Changing a minibinder's side chains against a DUF930 protein

The target is a DUF930 domain-containing protein from Hyphomicrobiales.

Target sequence: MKYASCPFAAGFIYIIATTNVFAINALETQQLEQLDTQTRLEQRCDIEAMERLHKDTKWSPDKVLAYAYSDPKTGHHSIKAEGAAFRAKGKWYHLSYNCIAEDNHITIKSFDYKIGKLIPRKNWEKHYLVP

Starting binder sequence: MNILFRLIIQKIEYLFLKRAKKEGNPKLYELIKKASEWLEKEAPDDPEAQEIIVKILNEIAKQ

The predicted pose of the binder on its target:
Amino acid sequence: MKYASCPFAAGFIYIIATTNVFAINALETQQLEQLDTQTRLEQRCDIEAMERLHKDTKWSPDKVLAYAYSDPKTGHHSIKAEGAAFRAKGKWYHLSYNCIAEDNHITIKSFDYKIGKLIPRKNWEKHYLVP
Amino acid sequence: MNILFRLIIQKIEYLFLKRAKKEGNPKLYELIKKASEWLEKEAPDDPEAQEIIVKILNEIAKQ
């Protein structure tokens, strides 16, 4: 590859923008470690979702529910949340995400998501989506 | 308030709203919504309160 040691490639073409998941601070780590392992995974993945939505969009989400429309599918270290939802500026939107963590359920190995459509207000109460 | 604390309050709210709905208690349902909103606004900067709420979620999740 002809860009192995080029100037732009001065080691930074993609090394940060897409490879790092969000690191959490020491207090959050301590609090997560008090949770049982499955709850820890769920909360950690939702932190990542909220951080990614904030970073990648103009949205400033203040609520994320992984289970609004359906229960997530969980593996030992993974969560596939196809029925998630988030709230931003008083409106709820469909969300889906795939989250994989290390064995400690603190360090995220991979996270991707899709923002879905606005959820009609008439459907909020049925799914416990508070205004 | 840190993001984790906010998410924990939201999980607890969700679980209690479901219970209130299942029990047919609309007054409790509305009170839970108001209490959760108040807690997210008023209580987030107290580390001791945050630790207690983390423990509450952990105990609820064991069920």

All structures and binding outcomes here are computed rather than measured.

Q: Is the p.Leu17Gln + p.Tyr29Thr design predicted to bind better than its parent, the starting binder?

A: No, worse. Binder Tyr29 rests against target Tyr128, whereas the shorter threonine finds no lasting partner, and Gln17 only grazes that ring. Reduced cover of Tyr128 may be the cost. The parent, always the best design so far, stays.

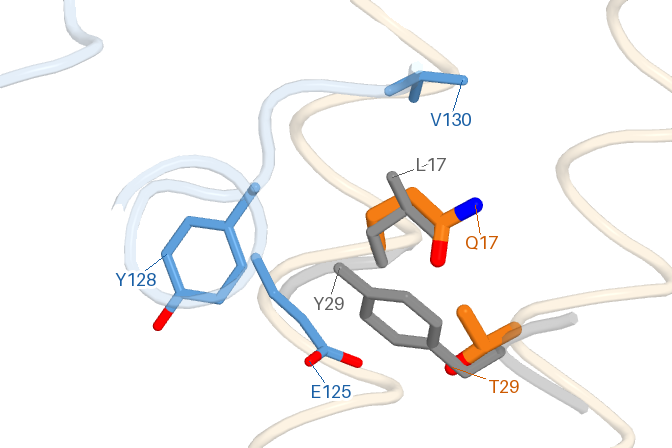
Close-up of p.Leu17Gln + p.Tyr29Thr, with old side chains gray, new ones orange, and target Glu125, Tyr128 and Val130 blue. Throughout, dashed lines are the polar contacts of just the one model drawn; the text follows the consensus of the predictions, so the two can differ.

Q: After p.Leu7Val + p.Ile12Ala + p.Tyr14Phe, is modelled binding more or less avid?

A: Far less avid. Binder position 7 loses target Met50, while Phe14 adds target Leu65. Position 12 has no stable target contact either way, so the contacts explain little; alanine there might weaken the binder's own fold.

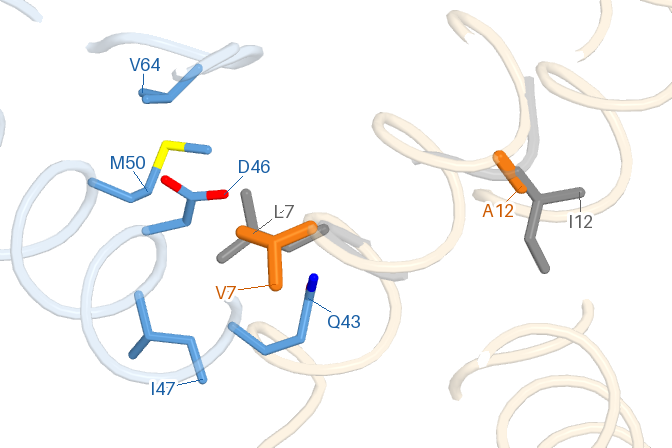
Changes p.Leu7Val + p.Ile12Ala, with target Asp46, Ile47 and Met50.

Q: Your verdict on p.Asn2Trp + p.Gln10Asp + p.Lys18Val + p.Tyr29Trp: tighter, looser or the same?

A: Looser, by prediction. Binder Trp2 loses asparagine's hydrogen bond to target Gln31. Asp10 trades hydrogen bonds with the target backbone for a salt bridge to target Lys63. Val18 and Trp29 still meet target Tyr128, so the lost bonds may matter more.

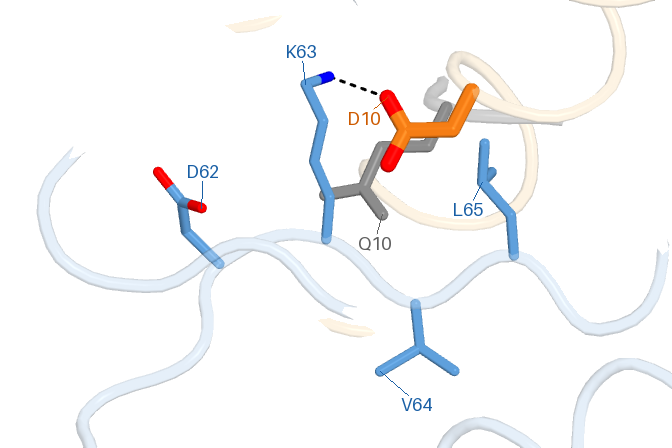
Change p.Gln10Asp, with target Asp62, Lys63 and Val64.

Q: Is p.Ile3Lys + p.Gln10Ser + p.Glu40Met enhancing, neutral or detrimental for predicted affinity?

A: Neutral, and the parent stays. Binder Lys3 gains a salt bridge to target Glu51, but Met40 gives up the one to target Lys63, and Ser10 lacks glutamine's bonds to the target backbone. Gains and losses may cancel.

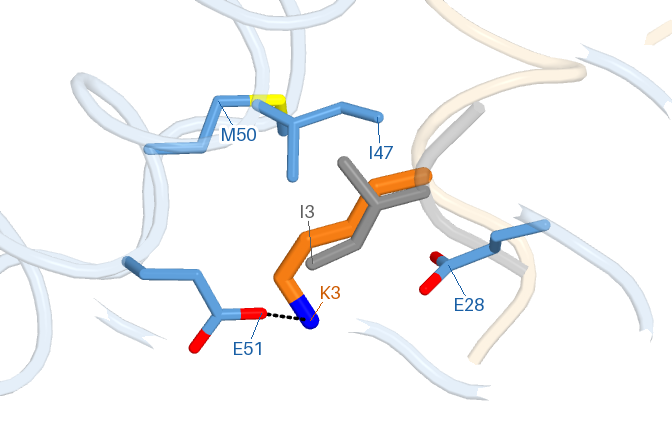
Change p.Ile3Lys, with target Ile47, Met50 and Glu51.

Q: Does p.Ile9Val + p.Tyr14Phe make a better binder than the parent?

A: Yes, it is predicted better and becomes the parent. Without the hydroxyl, binder Phe14 keeps target Tyr67 and Tyr128 and adds Ala68, suggesting that a nonpolar ring suits this patch. Position 9 stays off the interface, though its contribution cannot be separated.

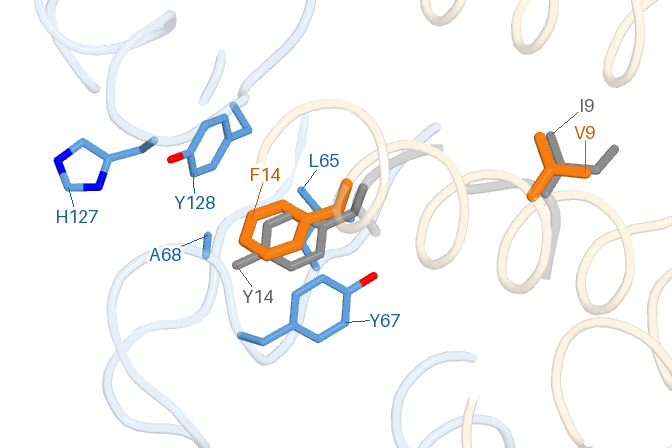
Changes p.Ile9Val + p.Tyr14Phe, with target Tyr67, Ala68 and Tyr128.

Q: After p.Gln10Gly + p.Glu51Gln + p.Val54Ile, does the binder hold on more or less avidly?

A: More avidly, by prediction, and all three changes carry forward. Binder Gly10 gives up bonds to the backbone of target Asp62 and Val64, but binder Arg6 now bonds to Asp62 and Leu7 reaches target Lys63 and Val64. Removing a side chain perhaps lets its neighbours settle closer. Binder Gln51 hydrogen-bonds to target Gln34, and Ile54 exchanges target Leu35 for Gln31.

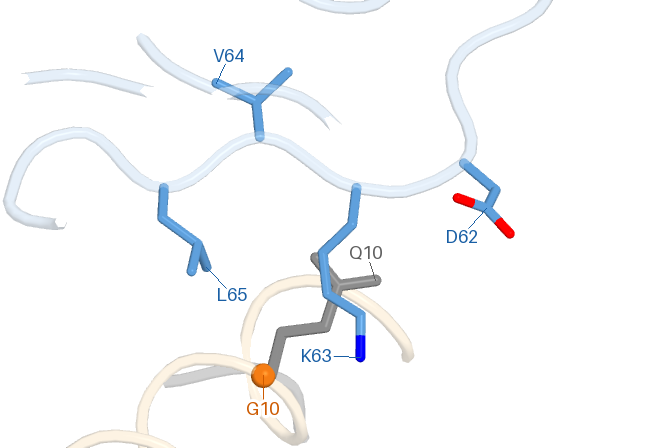
Change p.Gln10Gly, with target Asp62, Lys63 and Val64.

Q: Tighter, looser or the same with p.Phe14Lys + p.Lys18Trp + p.Lys21Arg?

A: Much looser, as modelled. All three binder positions still touch target Tyr128, and Lys14 and Arg21 even add hydrogen bonds. However, position 14 loses target Ala68, and position 21 its salt bridge to target Glu125. Putting a charge among the target's tyrosines is a plausible penalty.

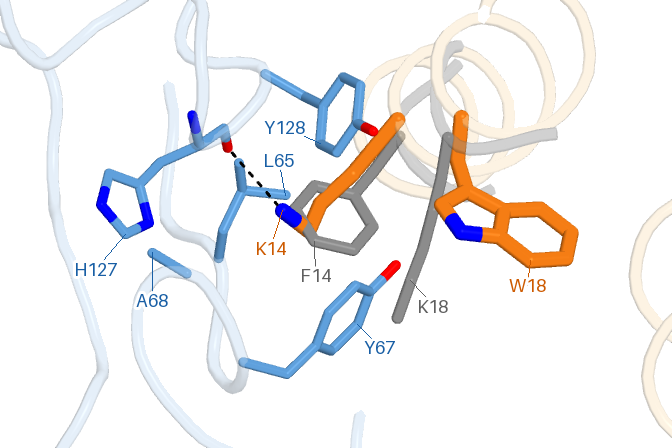
Changes p.Phe14Lys + p.Lys18Trp, with target Tyr67, His127 and Tyr128.

Q: How would you classify p.Leu17Ile + p.Lys21Glu: enhancing, neutral or detrimental?

A: Detrimental to predicted affinity. Binder Ile17 adds target Val130, but Glu21 replaces the salt bridge to target Glu125 with a like charge, which may outweigh the extra packing.

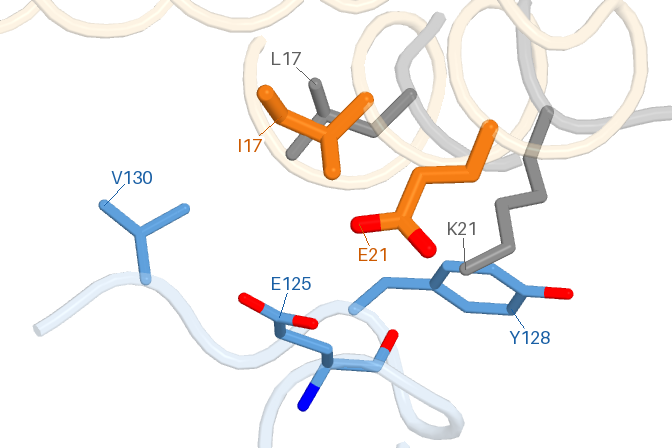
Changes p.Leu17Ile + p.Lys21Glu, with target Glu125, Tyr128 and Val130.

Q: Is p.Leu7Val + p.Glu40Met + p.Ile56Val expected to bind better than the parent?

A: No, they are on par, so the parent stays. Binder Val7 exchanges target Lys63 and Val64 for Gln43, and Met40 loses the salt bridge to Lys63. Position 56 remains outside the interface. A new hydrogen bond from binder Asn2 to target Gln31 may help compensate.

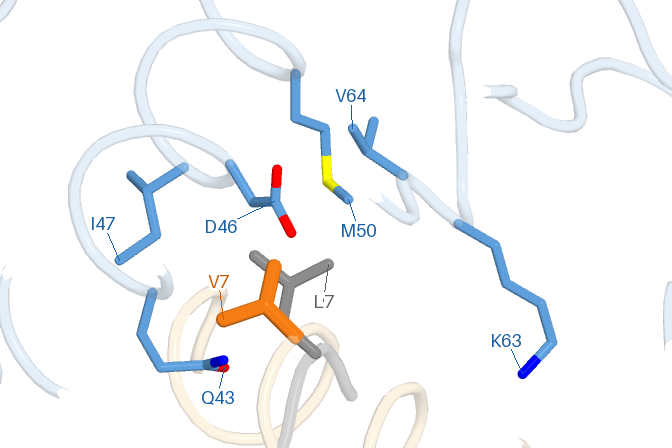
Change p.Leu7Val, with target Gln43, Asp46 and Ile47.

Q: After p.Phe14Glu + p.Lys33Ala + p.Ile54Val, is computed binding more or less avid?

A: Far less avid. Binder Glu14 loses target Ala68, and binder Lys11 lets go of target Tyr67. Since Ala33 and Val54 keep their partners and add others, the likeliest cause is a carboxylate shedding water in an aromatic patch.

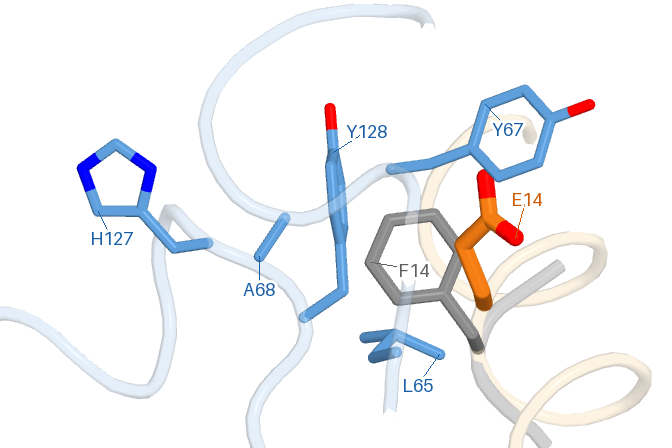
Change p.Phe14Glu, with target Tyr67, Ala68 and Tyr128.

Q: Your verdict on p.Ile3Lys + p.Leu7Val + p.Ile8Val + p.Glu40Met: tighter, looser or the same?

A: Tighter, by prediction, and this becomes the parent. Where binder Ile3 meets only target Met50, Lys3 forms salt bridges with target Glu28 and Glu51 and bonds to the backbone of Ala23. Val7 and Val8 settle against target Gln43, while Met40 leaves target Lys63. Earlier neutral designs include Lys3, Val7 and Met40, so the gain may depend on Val8 or on the combination.

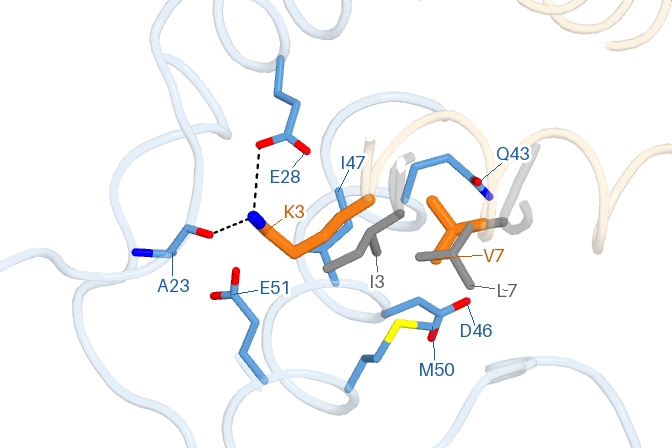
Changes p.Ile3Lys + p.Leu7Val, with target Ala23, Glu28, Gln43 and Glu51.

Q: Is p.Asn2Asp + p.Leu4Gln + p.Gln50Val enhancing, neutral or detrimental for modelled affinity?

A: Strongly detrimental. Binder positions 2 and 50 stop hydrogen-bonding to target Gln31, and polar Gln4 loses leucine's contact with target Gln31 and Leu32. Binder Lys3 also slips from target Ala23 and Ile24, suggesting that this end of the helix loosens.

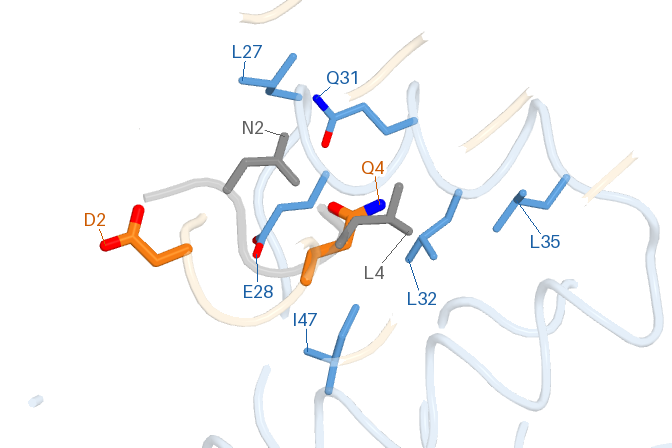
Changes p.Asn2Asp + p.Leu4Gln, with target Gln31, Leu32 and Ile47.

Q: Does p.Lys3Tyr + p.Lys18Leu improve on the parent?

A: No, predicted binding is poorer. Binder Tyr3 lies against target Ile47, Met50 and Glu51 but cannot form lysine's salt bridges. Leu18 keeps target Tyr128, so the lost charge at position 3 seems the likelier cause.

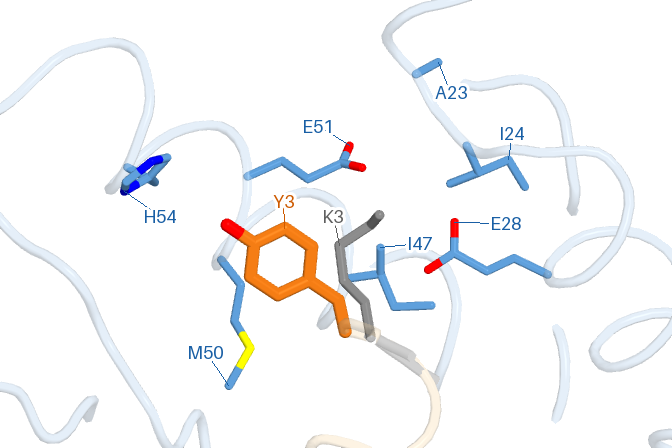
Change p.Lys3Tyr, with target Glu28, Met50 and Glu51.

Q: After p.Lys3Glu + p.Lys11Gln + p.Phe14Trp + p.Lys21Ile, should we expect more or less avid binding?

A: Far less avid, the prediction says. Binder Glu3 loses the salt bridges to target Glu28 and Glu51 and probably repels them. Gln11 gives up target Glu42 and Tyr67 for hydrogen bonds to Gln43 and Asp46. Binder Trp14 and Ile21 add contacts without rescuing the design.

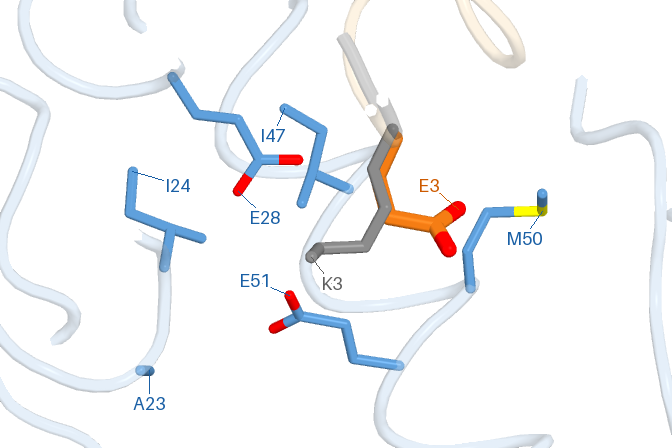
Change p.Lys3Glu, with target Glu28, Ile47 and Glu51.

Q: Tighter, looser or the same with p.Asn2Thr + p.Lys3Pro + p.Gly10Ser + p.Phe14Asp?

A: Much looser, as computed. Binder Thr2 drops the bond to target Gln31, Pro3 forms no salt bridges, and Asp14 loses target Ala68 and Tyr128. Ser10 picks up target Lys63, apparently too little against losses at both ends of the helix.

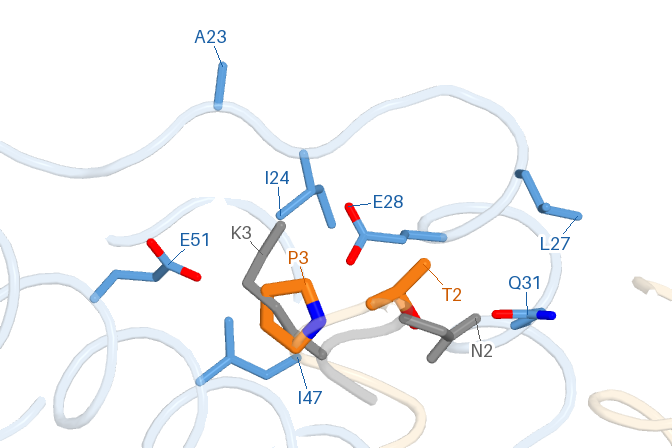
Changes p.Asn2Thr + p.Lys3Pro, with target Glu28, Gln31 and Glu51.

Q: How would you classify p.Lys11Arg + p.Asn58Val: enhancing, neutral or detrimental?

A: Strongly detrimental to predicted affinity. Binder Arg11 keeps target Glu42 and Tyr67, whereas Val58 cannot make asparagine's hydrogen bonds to the backbone of target Gln34 and Asp36. That loss is the clearer suspect, although arginine also bonds to target Gln43 as binder Val8 loses its bond there.

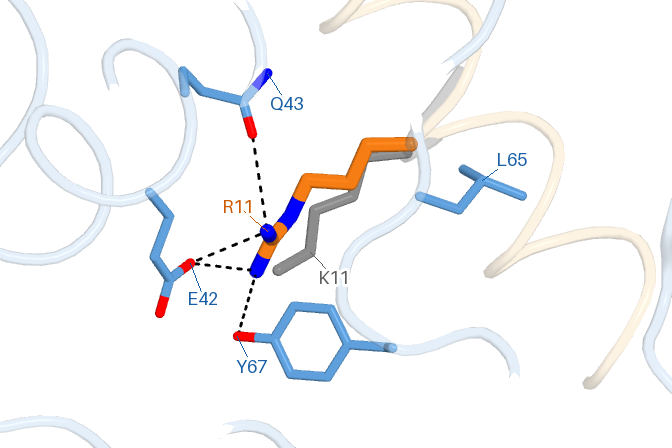
Change p.Lys11Arg, with target Glu42, Gln43 and Tyr67.

Q: Is p.Lys3Tyr + p.Phe14Tyr + p.Asn25Asp + p.Ala61Leu predicted to bind better than the parent?

A: No, worse. Binder Tyr3 again forfeits the salt bridges, and Tyr14 loses target Ala68. These losses probably outweigh Leu61 reaching target Thr39. Binder position 25 stays clear of the target.

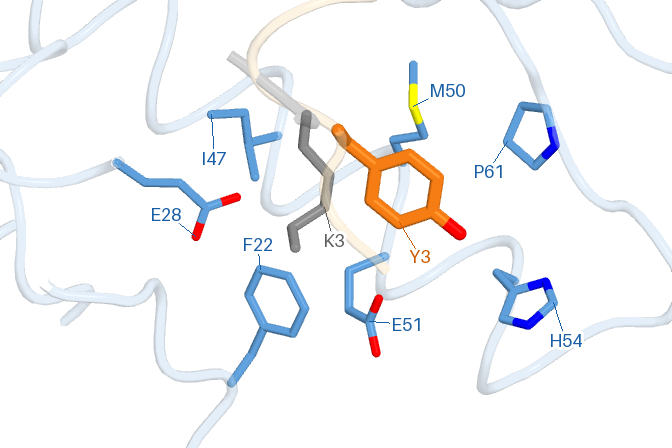
Change p.Lys3Tyr, with target Glu28, Ile47 and Glu51.

Q: After p.Lys3Tyr + p.Gly10Asp + p.Leu17Ile + p.Lys33Glu, is modelled binding more or less avid?

A: Less avid. Binder Tyr3 hydrogen-bonds to target His54 and Asp10 pairs with target Lys63, while positions 17 and 33 keep their partners. The gains apparently cannot replace lysine's salt bridges to target Glu28 and Glu51.

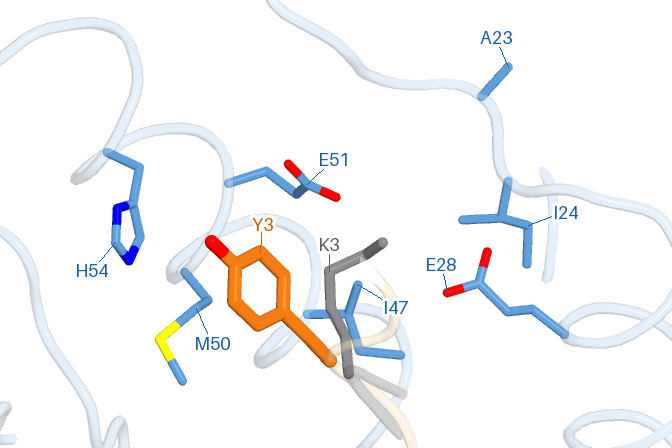
Change p.Lys3Tyr, with target Glu28, Glu51 and His54.

The best design overall carries p.Ile3Lys + p.Leu7Val + p.Ile8Val + p.Ile9Val + p.Gln10Gly + p.Tyr14Phe + p.Glu40Met + p.Glu51Gln + p.Val54Ile. It is predicted to bind far better than the start, with a confidently modelled interface.

Final binder sequence: MNKLFRVVVGKIEFLFLKRAKKEGNPKLYELIKKASEWLMKEAPDDPEAQQIIIKILNEIAKQ

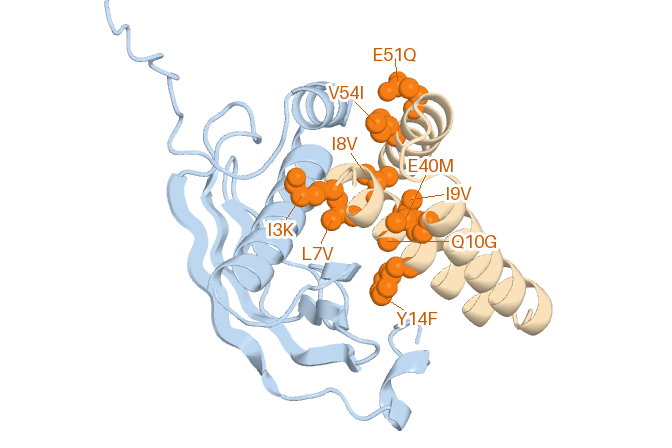
The final complex, with the target pale blue, the binder pale orange and side chains that differ from the start as orange spheres.

What does this target want? Because the changes come in groups, each preference is an inference. The predictions favor a first binder helix with Lys3 between target Glu28 and Glu51, Lys11 beside target Glu42, and Phe14 against target Tyr67, Ala68 and Tyr128. They favor nonpolar side chains at binder positions 4, 7 and 8, covering target Leu32, Gln43 and Ile47, and accommodate glycine at 10. They also favor amides at binder positions 2 and 50, bonding to target Gln31, and at 58, bonding to the target backbone.

Predicted binding suffers in designs with a charge at binder position 14, tyrosine, glutamate or proline at 3, an acid at 21, glutamine at 4 or valine at 58. Trimming binder Ile12 also deserves caution, even though it lies outside the interface.